# Designing a minibinder against a Eucestoda UspA domain-containing protein

Target sequence: MNLRSGIATSGKRQILLAVDGSENAKFAFRWYLEWSRRPDDGVLFFHVFEPPSLPAITLTNPSSIPIEEWSKILKARVDSVNRLQDDYIAEGRAVGLNCEFLSQPSEKIGDAIVEQAEKVGAHLIIMGTRGLGPIRRTLLGSVSDYVIHEASVPVTVVPKV

Starting binder: MSLLEYMIKKVKERGYPKQIQRVIAEQAYKIMKNDEEAKEFYKDMSEEELKEEFEKFLEKLEQ

Backbone model:
């Protein structure tokens, strides 16, 4: 895979930066740029999304939910992922960051992050937090909590303040 | 090759975006094999018949 080869051969430190469309993820990335970044870091922006719920249909029964609904749902997901990729890659390259973007469907988001970090030989996982509502009872979302417990490399969790 | 591998290959050959190739194939496969209402319709089809039905589905999905 070109991305793994590029990161593995070019950077002194390889970072998996978990991202989504949230302001929490963007804050974590900008925190990395300002406070954690080293020269020659390689960054993989990694986006895991839950597969969209596609209606159950028989593939030969015309009374099933229309094919148009599948097309609409899938297109919306592709457009969303492409916009996210374009945004992170553009910002990273504007500041000279060696970065790539990978997205993957998975129902187990934390597992996917841990497995991808191992697969690419990441030295560090960076991620934001979720679920800090007005009450602020937890600083960690379920995904970041899982990744901290299961990862075999350091994890930096960046709360949005 | 397995039925799922065949389905993934066909989605890829039709040029679907990489992000959704496995989504299309895997969700169609689940419907054919595991959906409570649909699997009774498909359970007596041969693997070749299932492949043909999936290709018809992809043709319609592209329209």
């Amino acid at each position: 895979m070109n991305l793994r080869s590029g990161i593995a051969t070019s950077g002194k430190r390889q970072i998996l930066l978990a991202v989504d469309g949230s302001e929490n993820a963007k804050f974590a990335f900008r925190w990395y740029l300002e406070w954690s970044r080293r020269p020659d870091d390689g960054v993989l922006f990694f986006h895991v999304f839950e597969p969209p719920s596609l209606p159950a249909i028989t593939l030969t029964n015309p009374s099933s939910i229309p094919i148009e609904e599948w097309s609409k749902i899938l297109k919306a997901r592709v457009d969303s992922v492409n916009r996210l990729q374009d945004d992170y890659i553009a910002e990273g390259r504007a500041v000279g960051l060696n970065c790539e973007f990978l997205s993957q469907p998975s129902e187990k988001i934390g597992d996917a992050i841990v497995e991808q970090a191992e697969k690419v030989g990441a030295h560090l996982i960076i991620m934001g937090t979720r679920g800090l509502g007005p009450i602020r009872r937890t600083l960690l979302g379920s995904v970041s909590d899982y990744v901290i417990h299961e990862a075999s490399v350091p994890v930096t969790v960046v709360p949005k303040v | 090759m397995s039925l799922l591998e065949y389905m993934i290959k066909k989605v890829k050959e039709r040029g679907y975006p990489k992000q959704i190739q496995r989504v299309i194939a895997e969700q169609a496969y689940k419907i054919m094999k595991n959906d409570e209402e649909a699997k009774e319709f498909y359970k007596d089809m041969s693997e070749e018949e299932l492949k043909e039905e999936f290709e018809k589905f992809l043709e319609k999905l592209e329209q």

All structures and changes in binding described here were predicted, not measured.

## Binder helices 2 and 4 and the target's L54–W70 surface

F57G, in binder helix 4, ranked lower than the starting design, which remained the baseline. The phenylalanine had packed against target I57, I67 and W70, and with glycine the model found no reliable binding pose. Glycine offers no side chain and tends to destabilize helices, so both packing and fold may have suffered.

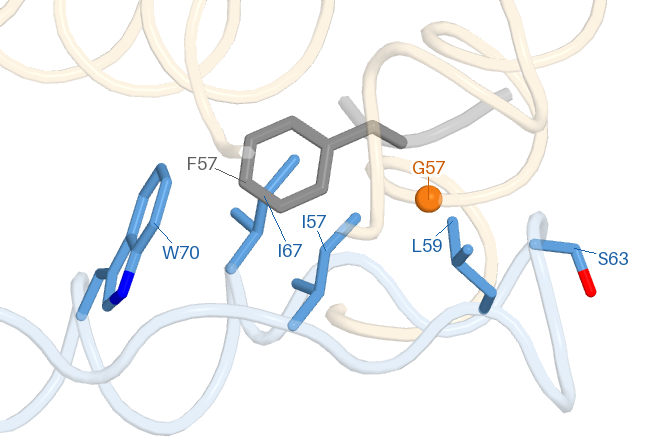
F57G near target I57, I67 and W70, with the old side chain in gray, the new one in orange and target residues in blue. Only one of the repeated predictions is pictured each time, with dashes for its possible hydrogen bonds; only those that persist from model to model count as bonds in the text.

I31V with E37D ranked far higher and became the baseline. In helix 2, isoleucine had touched target A56 and W70, while the smaller valine sat against L54, A56 and L59. Loop residue 37 went from no stable contact to grazing target A56. Binder Q27, D35 and F57 also gained packing, although V23 and Q27 lost contacts with target P52. A better hydrophobic fit is plausible, but neither change was tested alone.

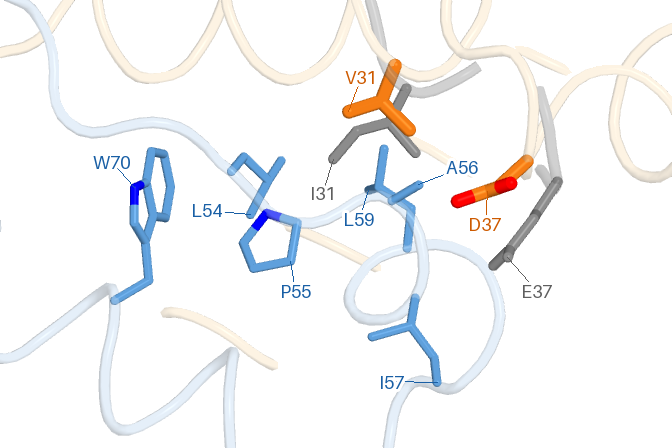
I31V and E37D with target L54, A56, L59 and W70.

Combining V31A, F57N and L61I made the binder much less likely to bind, by the model, and the variant was dropped. The original residues had together covered target L54, A56, L59, W70 and S71; afterward, no pose was dependable. Shrinking one nonpolar side chain, making another polar and reshaping a third probably disrupted this largely hydrophobic surface.

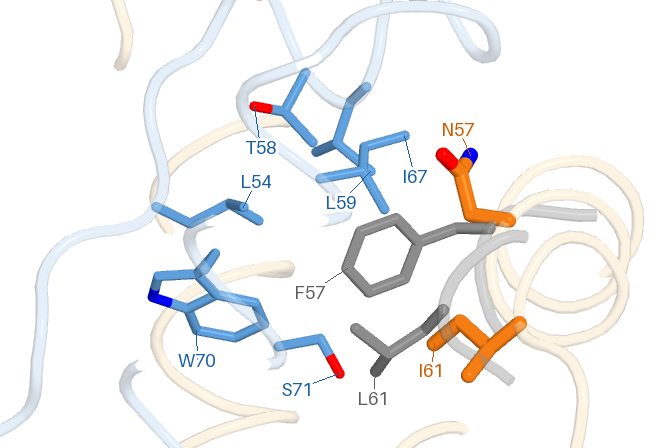
F57N and L61I, laid onto the earlier design's pose, with target L54, L59, W70 and S71.

The pair Y42F and K60R was predicted to be beneficial and was carried forward. In helix 3, phenylalanine kept the tyrosine's contact with target L59 but not T60. In helix 4, arginine retained the lysine's packing on target P62, reached I67 and hydrogen-bonded to the T58 backbone. Arginine's long, donor-rich side chain suits exposed loop backbone, which may explain part of the gain.

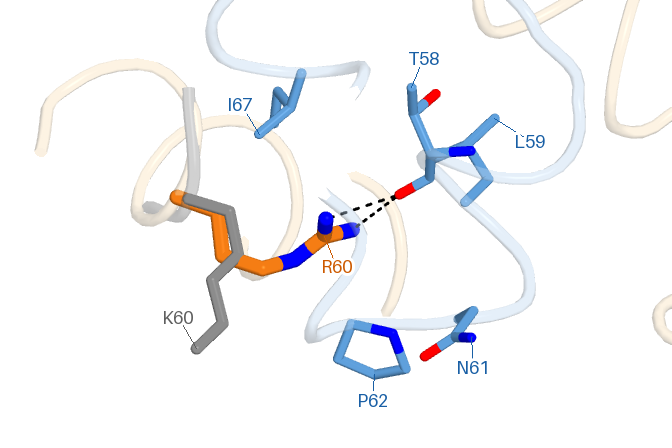
K60R with target T58, P62 and I67.

Q27E plus R60I ranked far lower and was discarded. In helix 2, glutamate preserved the glutamine's packing and its hydrogen bond to the target L54 backbone, but placed a negative charge near target E107. Isoleucine still touched target P62 and I67 but could not make the arginine's bond to T58. Charge repulsion, the missing bond or both could account for the drop.

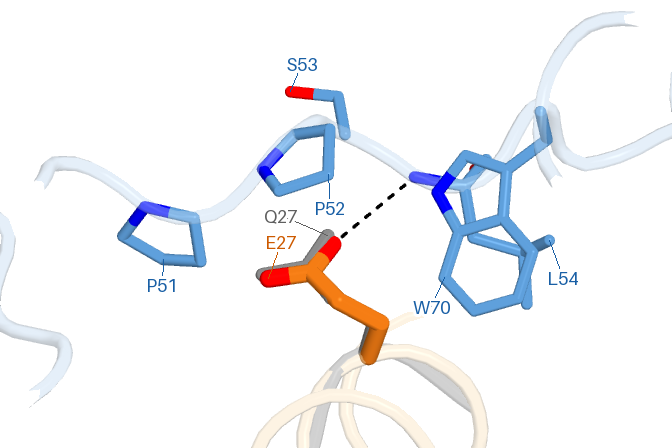
Q27E with target S53, L54 and W70.

A28W, in helix 2, ranked higher and joined the baseline. Alanine had only brushed target L54 and L59, whereas tryptophan packed against both. Binder R60 also gained a hydrogen bond to the target N61 backbone, and F57 lost contact with L59. This single change suggested that the two leucines had left room for a large nonpolar side chain.

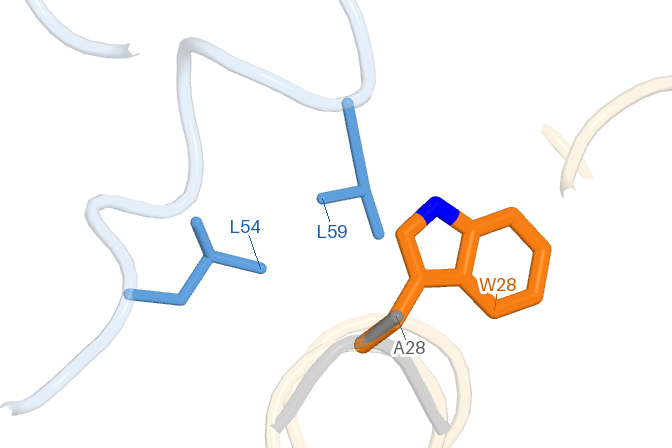
A28W with target L54 and L59.

## Binder helix 3 and the target's L59–T60 segment

D35S with F41K was predicted to be neutral, leaving the baseline unchanged. Serine in the binder loop made only marginal contact with target A56, where aspartate had packed. In helix 3, lysine exchanged the phenylalanine's packing on target T60 for a hydrogen bond to the L59 backbone. The gains and losses may have canceled out.

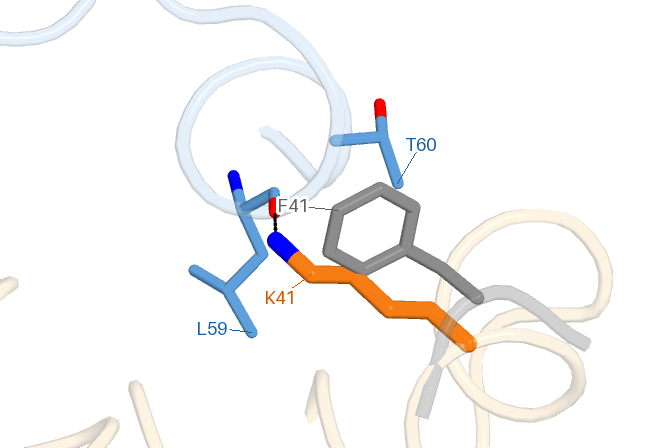
F41K with target L59 and T60.

Together, V11A, A38V and F41K ranked far lower and were not kept. Position 38 in helix 3 went from skimming target T60 to packing on A56, L59 and T60, and K41 again bonded to the L59 backbone. Farther away, binder Q19 lost its contact with target V81 and its hydrogen bond to N82. Position 11 in helix 1 had no stable target contact in either form, so any harm from it was probably indirect, perhaps through the binder's own packing.

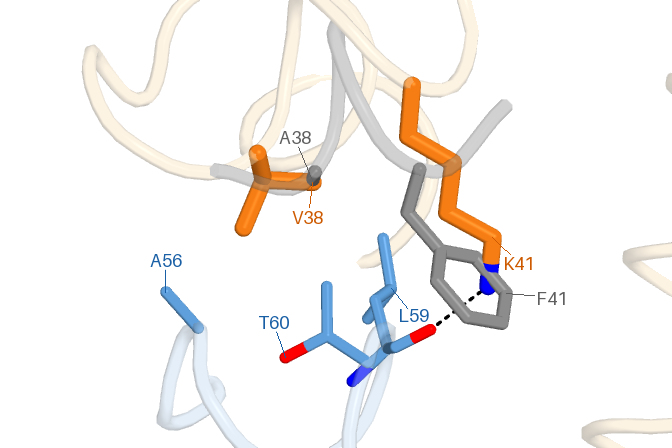
A38V and F41K with target A56, L59 and T60.

## Binder helix 2 and neighboring positions

The variant carrying V23W, W28V and V31M was predicted to be strongly deleterious and was set aside. Binder V23 had nestled against target F49, P51 and P105, while W28 and V31 shared L54 and L59. The model could no longer place the binder with confidence. Enlarging both valines while shrinking the tryptophan probably spoiled the shape of helix 2's binding face.

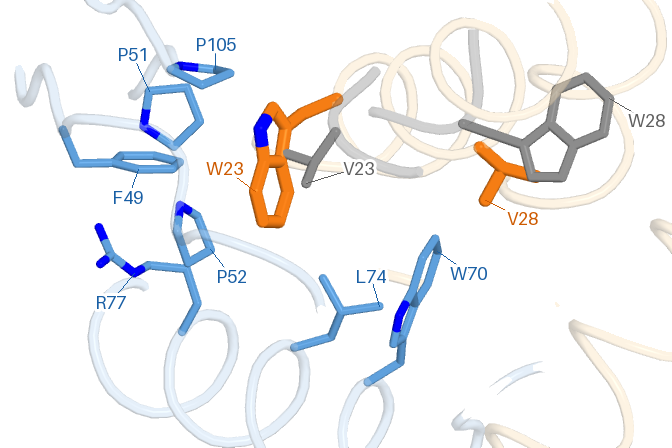
V23W and W28V with target F49, P51, W70 and P105.

I20Y with V31A also ranked far below the baseline, which stayed in place. In the loop before helix 2, tyrosine kept the isoleucine's contacts with target L74 and V78 and added K75, but neighboring binder P17 lost V78. Alanine at 31 no longer reached target L54, nor did binder Q27 pack there. Either crowding by tyrosine or a gap beside the leucine could have been responsible.

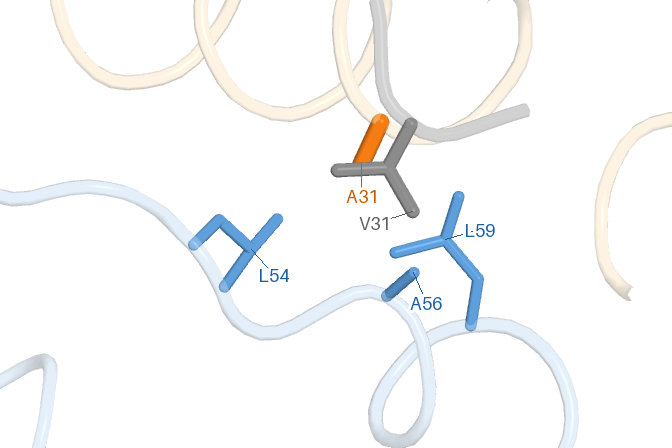
V31A with target L54, A56 and L59.

W28F, K30R and F57L left the binder less likely to bind, by the model, and were not adopted. Phenylalanine at 28 kept target L54 but traded L59 for I67 and W70. Arginine at 30, also in helix 2, replaced the lysine's salt bridge to target E107 with a hydrogen bond to the L54 backbone. Leucine at 57 touched target I65 and I67, giving up L54 and W70. These chemically conservative changes thus rearranged much of the interface.

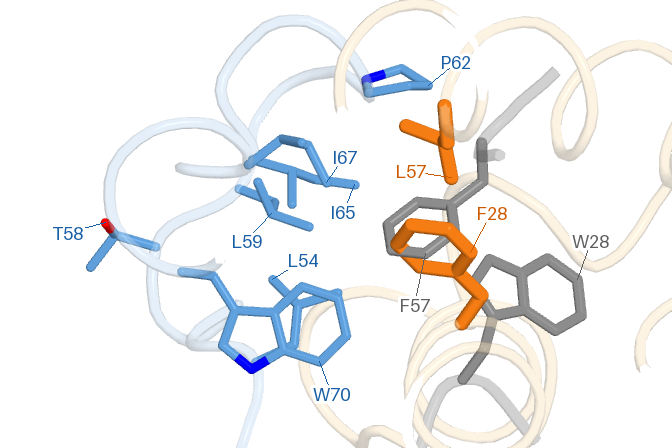
F57L and W28F with target L54, L59, I65, I67 and W70.

## Contacts across binder helices 2, 3 and 4

Y16F, A38V and F41K ranked higher and formed the next baseline. As before, V38 packed against target A56, L59 and T60, and K41 bonded to the L59 backbone. Loop position 16 made no stable target contact with either side chain. This time binder Q19 kept its contacts and added target V78. The variant differed from the earlier one containing A38V and F41K only at positions 11 and 16, so residues without direct contacts evidently mattered, although the contacts did not reveal how.

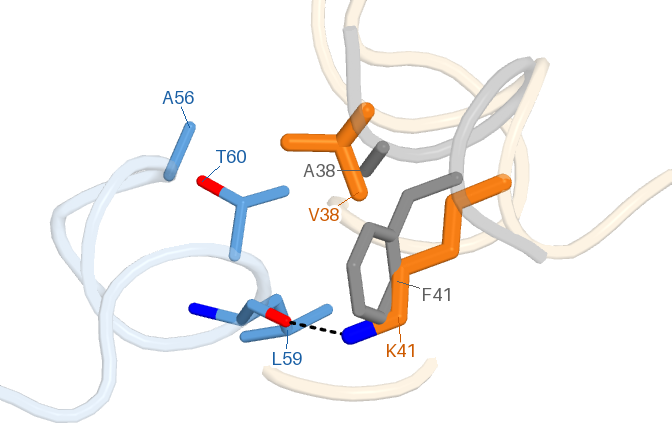
A38V and F41K with target A56, L59 and T60.

V23A plus K41A was predicted to be highly deleterious and was rejected. The changes removed the valine that packed on target F49, P51 and P105 and the lysine that bonded to the L59 backbone, and no convincing pose remained. Because an earlier baseline had docked without K41, the smaller side chain at 23 was the likelier cause, though it was not isolated.

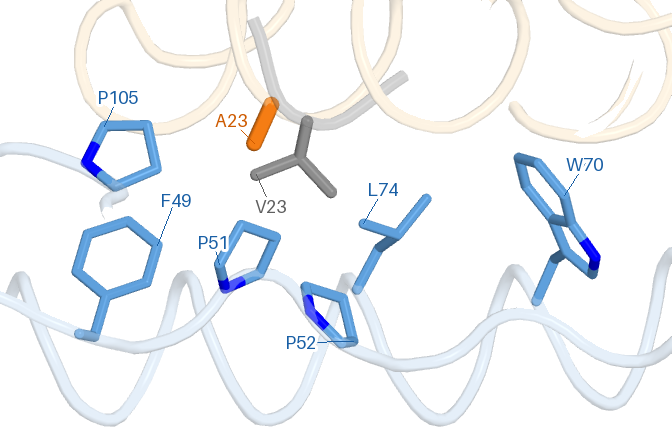
V23A with target F49, P51 and P105.

Q27E returned alongside W28A in a variant that ranked far lower and was not retained. Glutamate again kept the hydrogen bond to target L54 while sitting near the like charge of E107. Alanine scarcely reached target L54 and L59, undoing packing that had earlier been favorable. Both variants containing Q27E fared poorly, consistent with repulsion, but each also removed another interaction.

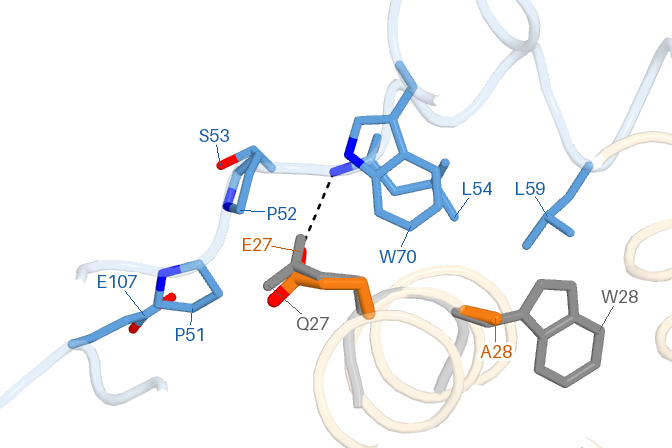
Q27E and W28A with target L54, L59, W70 and E107.

K30E, F42Y and R60K together ranked lower, so the baseline held. Reversing the charge at 30 broke the salt bridge to target E107. Lysine at 60 still packed on target I67 but lacked the arginine's hydrogen bonds to the T58 and N61 backbone. Tyrosine at 42 kept its packing on target L59 and added a bond to that residue's backbone, apparently too little to compensate.

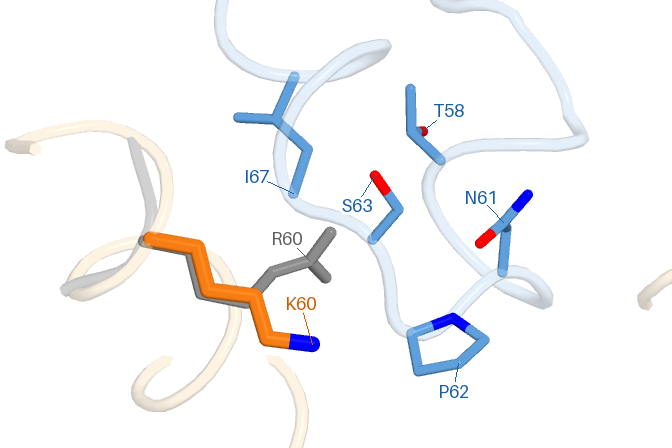
R60K with target T58, N61 and I67.

With V23F and F42L, the binder was far less likely to bind, by the model, and neither change was kept. Phenylalanine at 23 retained target P51 but left F49 and P105 for W70 and L74, which binder I24 stopped touching. The ring may have been too large for the valine's site and displaced its neighbor. Leucine at 42 also lost the contact with target L59.

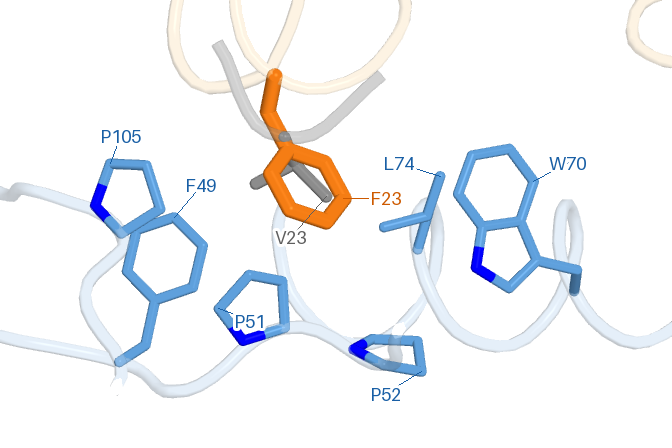
V23F with target F49, P51, W70, L74 and P105.

## What the target wants from a binder

The best design carried Y16F, A28W, I31V, E37D, A38V, F41K, Y42F and K60R. It ranked far higher than the starting binder and had a confidently predicted interface.

Final binder: MSLLEYMIKKVKERGFPKQIQRVIAEQWYKVMKNDEDVKEKFKDMSEEELKEEFEKFLERLEQ

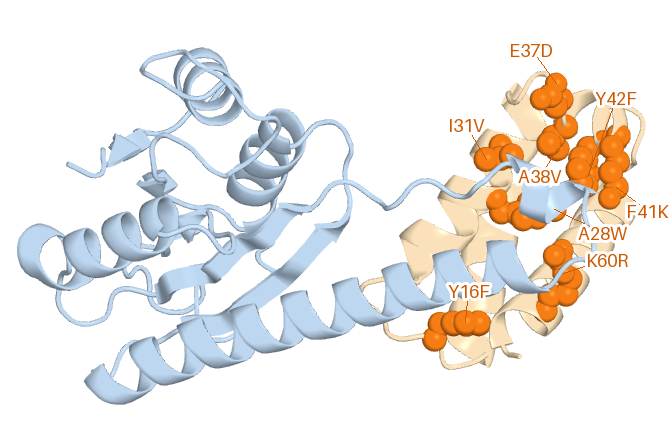
The final complex, with the target in pale blue, the binder in pale orange and side chains that differ from the start as orange spheres.

The predictions favored close nonpolar packing on target L54, A56, L59, I67 and W70. The binder supplied this with a large aromatic at 28, valines at 31 and 38, phenylalanines at 42 and 57, and leucine at 61. A compact valine at binder position 23 suited target F49, P51 and P105, while binder P17, I20 and I24 covered the target helix around L74 and V78.

The favored polar contacts were binder K30 with target E107, Q19 with N82, and Q27, K41 and R60 with the backbone of the target's L54–N61 stretch.

The predictions argued against acidic residues at binder positions 27 and 30, smaller side chains at 28 and 57, alanine at 31, and either alanine or a bulky aromatic at 23. They also suggested caution with binder V11, despite its lack of target contacts. Only F57G and A28W were tested singly, so the other preferences are inferences from combined changes.